The target is the Rho-binding antiterminator from Sodalis.

Target sequence: MTMNEEYQPINCDDYDNLELACTRHWVLNLTLRNGETVTGAAREMLSRKRVEYLVIEQAGVSQDIRLDHIASFTHPELGTVVVSAE

Starting binder: SKAFVELSRELARRKLQKAREIEREDDPEEAEFQTELLLKIFRNLAGVIIREASEERLRNVARILRERIDGIGGNIAALRDLIIALINALQ

Every structure and every verdict on binding here comes from prediction, not measurement.

## Mutant 1

Problem: What follows from changing the binder's glutamate 10 to aspartate?

Solution: The change is predicted to boost binding, and this mutant becomes the template. On helix 1, Glu10 forms a salt bridge with target Arg24. Asp10 keeps the bridge and also rests against target Thr23, so the shorter acid may fit more snugly.

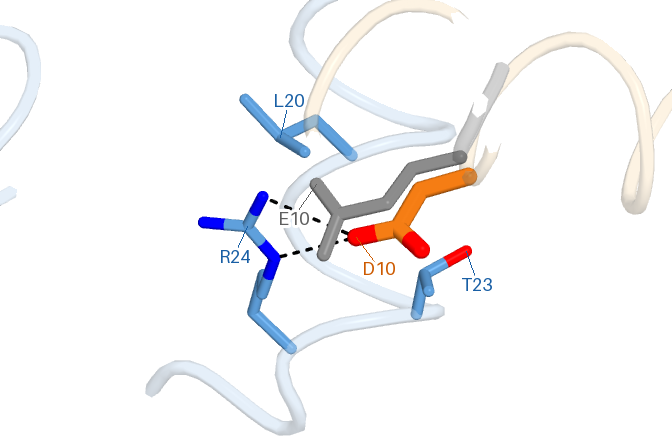
Glutamate 10 to aspartate beside target Leu20, Thr23 and Arg24, with the old side chain gray, the new one orange and target residues blue. The close-ups each come from a single predicted structure, whose polar contacts are dashed; the text counts only contacts that most of the models share.

## Mutant 2

Problem: How does glutamate 30 to glutamine, on binder helix 2, fare?

Solution: It outperforms the template in silico and replaces it. Glu30 hydrogen-bonds to the backbone of target Arg50. Gln30 bonds to the target backbone at Ser47, Lys49 and Arg50, bonds to Ser47's side chain and leans on Arg48. An amide both donates and accepts hydrogen bonds, which may suit this turn. Elsewhere, binder Lys18 gains a bond to target Met45's backbone, and binder Phe33 meets target Tyr7.

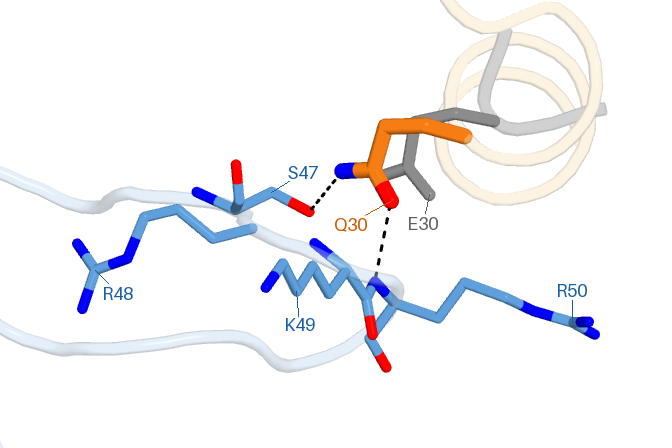
Glutamate 30 to glutamine, with target Ser47 through Arg50.

## Mutant 3

Problem: What if the binder reverts aspartate 10 to glutamate?

Solution: Predicted binding is about level, so Asp10 stays. The bridge to target Arg24 survives, while contact with target Thr23 goes and binder Lys40 leaves target Cys12. The tie casts doubt on aspartate's earlier advantage.

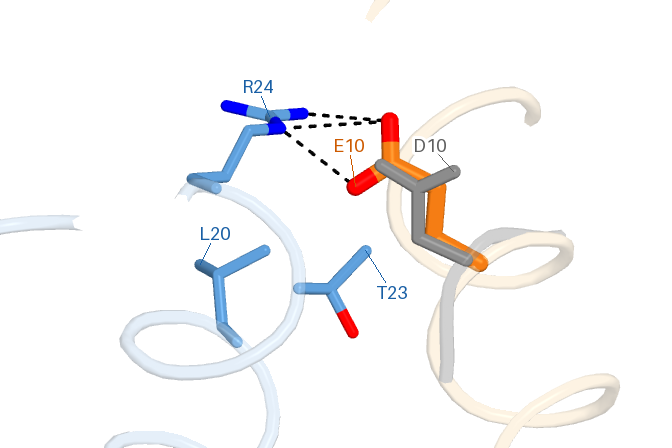
Aspartate 10 to glutamate, with target Leu20, Thr23 and Arg24.

## Mutant 4

Problem: What does leucine 11 to asparagine do on binder helix 1?

Solution: This mutant is predicted to bind far worse and is dropped. Leu11 nestles against target Asp16 and Leu20. With Asn11 the binder cannot be placed reliably, so its contacts are unknown. A small polar group probably cannot replace leucine's hydrophobic packing.

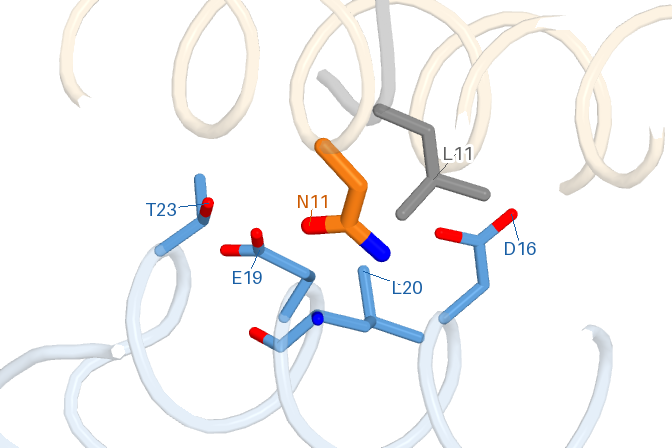
Leucine 11 to asparagine, laid onto the template's pose, with target Asp16, Glu19, Leu20 and Thr23.

## Mutant 5

Problem: Does glutamate 6 to glutamine, early in binder helix 1, matter?

Solution: The model sees little difference, and the template stands. Glu6 only grazes target Arg24, and Gln6 has no lasting partner. Binder Gln30 loses its bond to target Ser47's backbone at no evident cost.

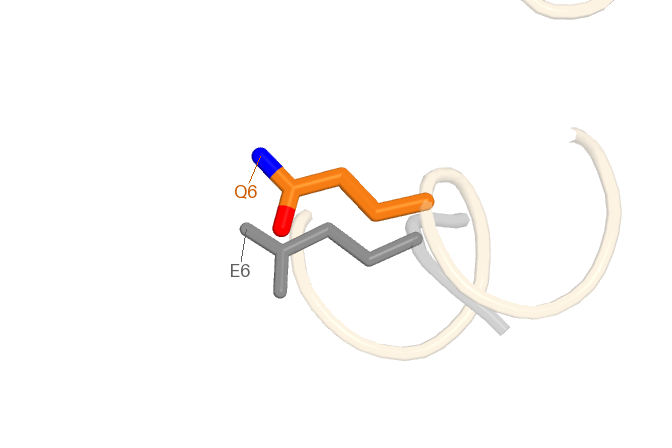
Glutamate 6 to glutamine, with no target residue near enough to draw.

## Mutant 6

Problem: How does the binder respond to changing leucine 11 to tryptophan?

Solution: It is far less likely to bind, by the model, so Leu11 stays. Trp11 trades packing against target Asp16 and Leu20 for a hydrogen bond to Asp16, and the binder shifts. Its Lys2 reaches target Asp14 and Val82, but its Asp10 loses target Thr23 and Arg24, and its Arg14 also leaves Thr23. The ring seems too bulky for this spot.

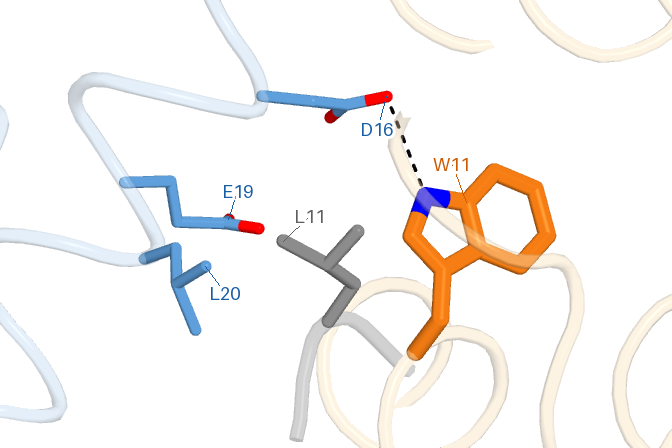
Leucine 11 to tryptophan, with target Asp16, Glu19 and Leu20.

## Mutant 7

Problem: What comes of changing binder glutamate 6 to histidine?

Solution: The mutant ties in silico and is not kept. His6, like Glu6, merely brushes target Arg24, suggesting that the negative charge contributes little.

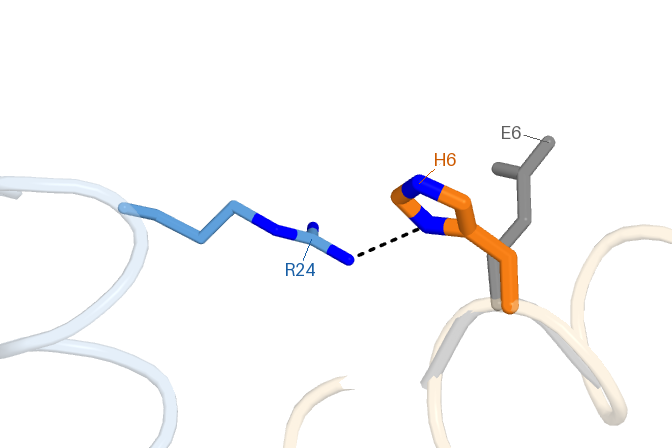
Glutamate 6 to histidine, with target Arg24.

## Mutant 8

Problem: What about binder glutamate 6 to aspartate?

Solution: Predicted binding hardly moves, and Glu6 remains. The shorter acid also just skims target Arg24, as befits a position on the rim.

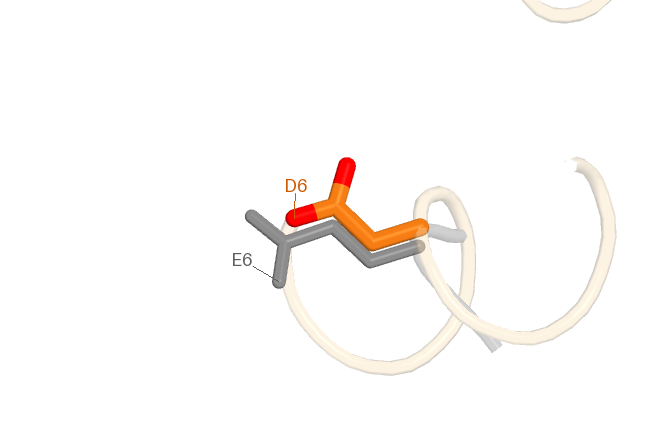
Glutamate 6 to aspartate, with no target residue in drawing range.

## Mutant 9

Problem: On binder helix 2, what is the effect of isoleucine 41 to arginine?

Solution: The mutant is predicted to bind better and becomes the template. Arg41 preserves isoleucine's packing against target Cys12 and Tyr15 and adds a salt bridge to target Glu52. Its hydrocarbon stem plausibly stands in for isoleucine while its tip reaches the acid. Binder Leu37 moves from target Glu52 to Pro9, while binder Arg14 and Lys40 lose touch with target Thr23 and Cys12, respectively.

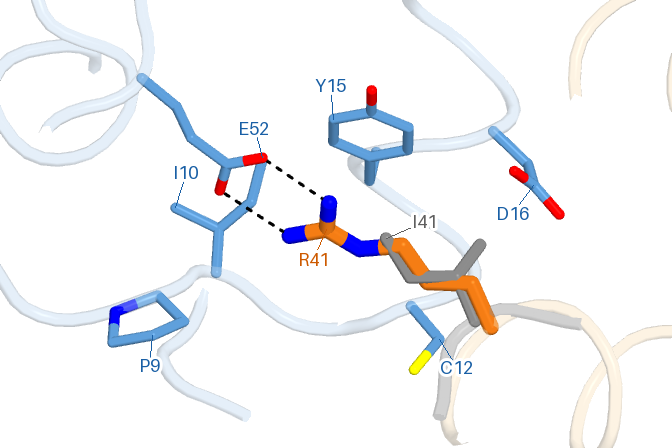
Isoleucine 41 to arginine, with target residues including Cys12, Tyr15 and Glu52.

## Mutant 10

Problem: How does lysine 18 to methionine, on binder helix 1, compare?

Solution: It is about as likely to bind, by the model, and Lys18 stays. Lysine lies against target Met45 and hydrogen-bonds to its backbone, whereas Met18 scarcely reaches target Tyr15. The contacts do not explain why this loss is tolerated.

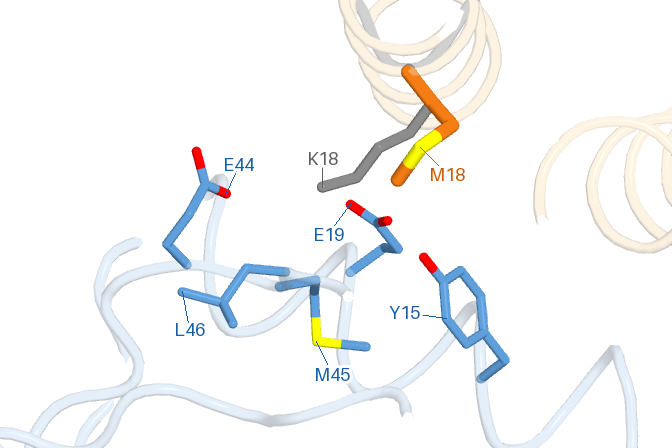
Lysine 18 to methionine, with target residues including Tyr15 and Met45.

## Mutant 11

Problem: What happens on returning binder glutamine 30 to glutamate?

Solution: The prediction is essentially unchanged, and the template keeps Gln30. Glu30 still bonds to the target's Ser47 side chain and its backbone at Lys49 and Arg50, but gives up the Ser47 backbone and Arg48. Binder Phe33 also leaves target Glu52. Glutamate engages more of the turn than it did before mutant 2, which may explain the tie.

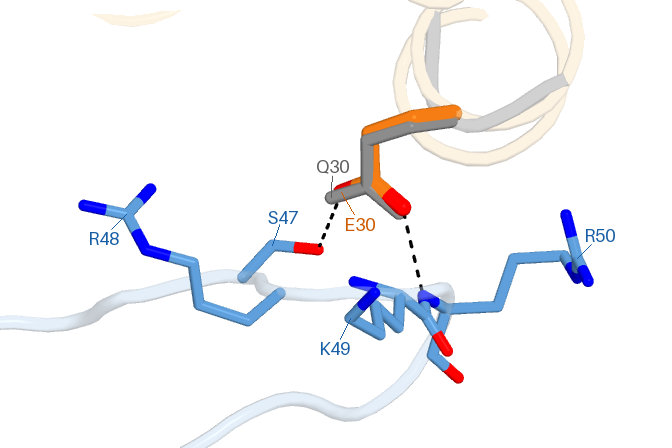
Glutamine 30 to glutamate, with target Ser47 through Arg50.

## Mutant 12

Problem: With Arg41 now in the binder, what does aspartate 10 to glutamate do?

Solution: The two perform alike in silico, so Asp10 is retained. Either acid pairs with target Arg24, and aspartate's extra contact with target Thr23 appears dispensable.

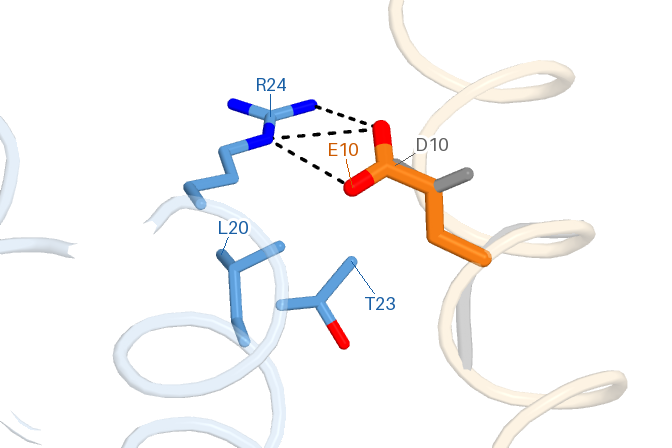
Aspartate 10 to glutamate, beside target Leu20, Thr23 and Arg24.

## Mutant 13

Problem: What results from changing the binder's own glutamate 52 to glycine?

Solution: Expected binding holds steady, and the change is left out. Neither residue keeps any consistent contact with the target.

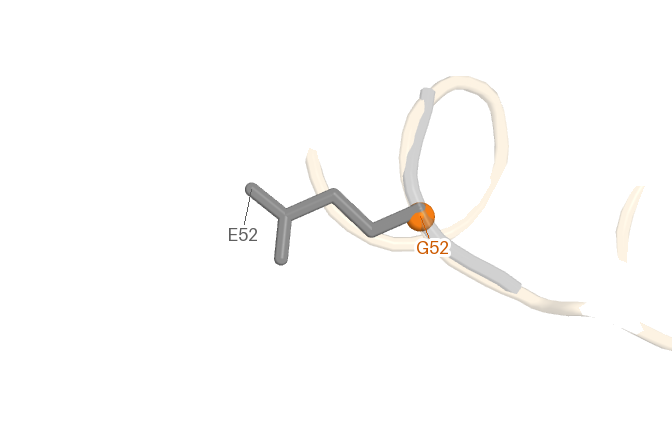
Binder glutamate 52 to glycine, with no target residue close enough to show.

## Mutant 14

Problem: How does lysine 15 to arginine play out on binder helix 1?

Solution: It is predicted to diminish binding, so Lys15 stays. Lysine pairs with target Asp16, while arginine bridges both Asp16 and Glu19, and binder Lys40 regains target Cys12. However, binder Leu11 slips from target Asp16 and Leu20 onto Glu19, and binder Gln17 loses its hydrogen bond to target Glu44. Those disruptions probably outweigh the added bridge.

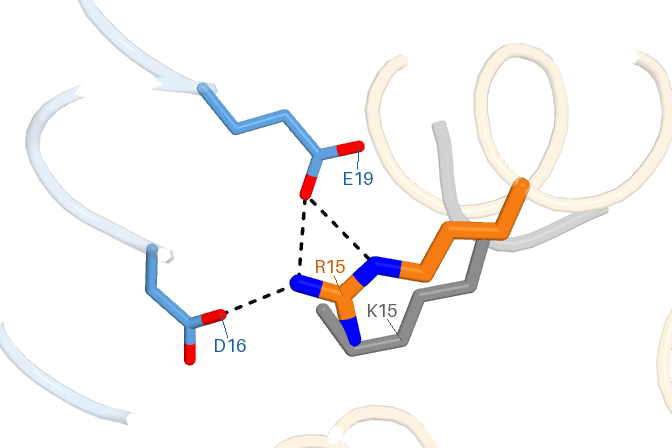
Lysine 15 to arginine, with target Asp16 and Glu19.

## Mutant 15

Problem: What is the effect of leucine 7 to alanine on binder helix 1?

Solution: The mutant matches the template in silico and is set aside. Ala7 still touches target Leu20, so leucine's extra bulk seems unnecessary.

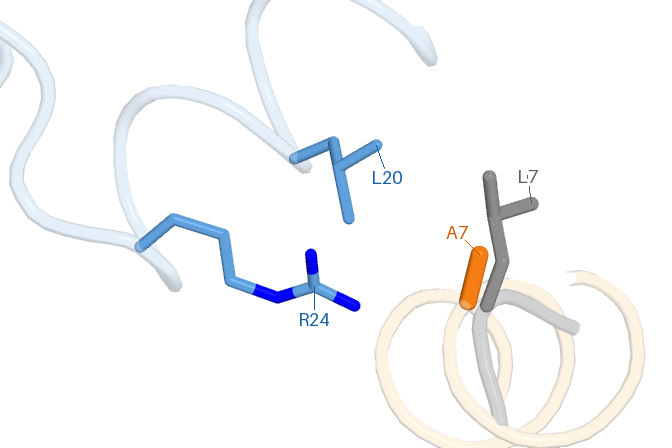
Leucine 7 to alanine, with target Leu20 and Arg24.

## Mutant 16

Problem: How does binder leucine 7 to lysine fare?

Solution: No clear difference in binding is predicted, and Leu7 remains. Lys7 also lies against target Leu20, presumably through its hydrocarbon stem.

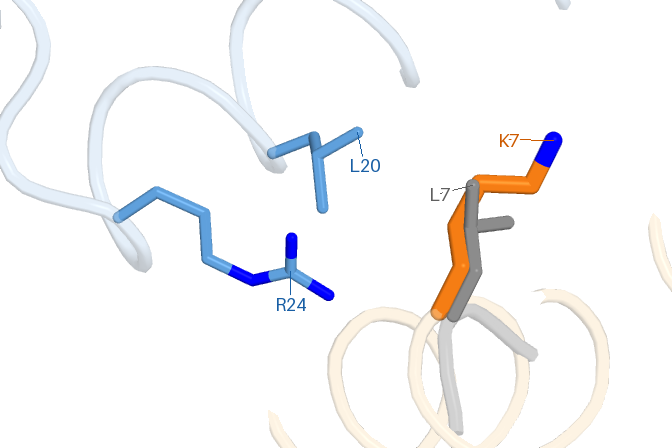
Leucine 7 to lysine, with target Leu20 and Arg24.

## Mutant 17

Problem: What follows from glutamate 29 to asparagine on binder helix 2?

Solution: Modelled binding is much the same, and the template is unchanged. The salt bridge to target Arg50 gives way to side-chain and backbone hydrogen bonds with that residue, which may compensate.

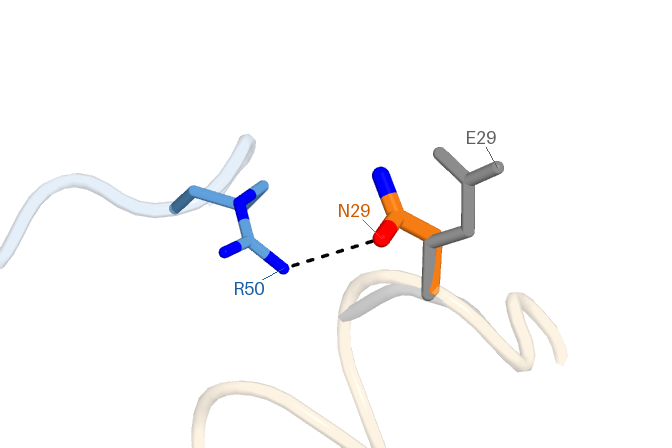
Glutamate 29 to asparagine, with target Arg50.

## What the predictions favor

The best design is mutant 9, which carries Asp10, Gln30 and Arg41 and is predicted to bind far better than the start.

Final binder: SKAFVELSRDLARRKLQKAREIEREDDPEQAEFQTELLLKRFRNLAGVIIREASEERLRNVARILRERIDGIGGNIAALRDLIIALINALQ

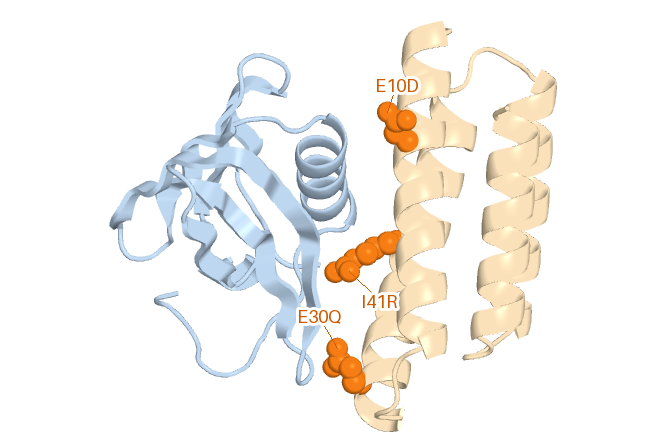
The final complex, with the target pale blue, the binder pale orange and side chains that differ from the start as orange spheres.

On binder helix 1, the predictions favor a medium-sized hydrophobic residue, Leu11, against target Asp16 and Leu20. Charged pairs surround it: binder Lys15 with target Asp16, binder Arg14 with target Glu19 and Glu44, and an acid at position 10 with target Arg24.

On helix 2, they favor a long, positive side chain at 41 that covers target Cys12 and Tyr15 and reaches Glu52, and a polar one at 30 that hydrogen-bonds to the target's turn from Ser47 to Arg50. The advantages of Asp10 and Gln30 are less certain, since glutamate later ties with each.

Binder positions 6, 7, 18, 29 and 52 tolerate the changes tried. The predictions argue against a small polar or bulky aromatic residue at 11, and against arginine at 15, whose extra salt bridge comes with disturbed packing nearby.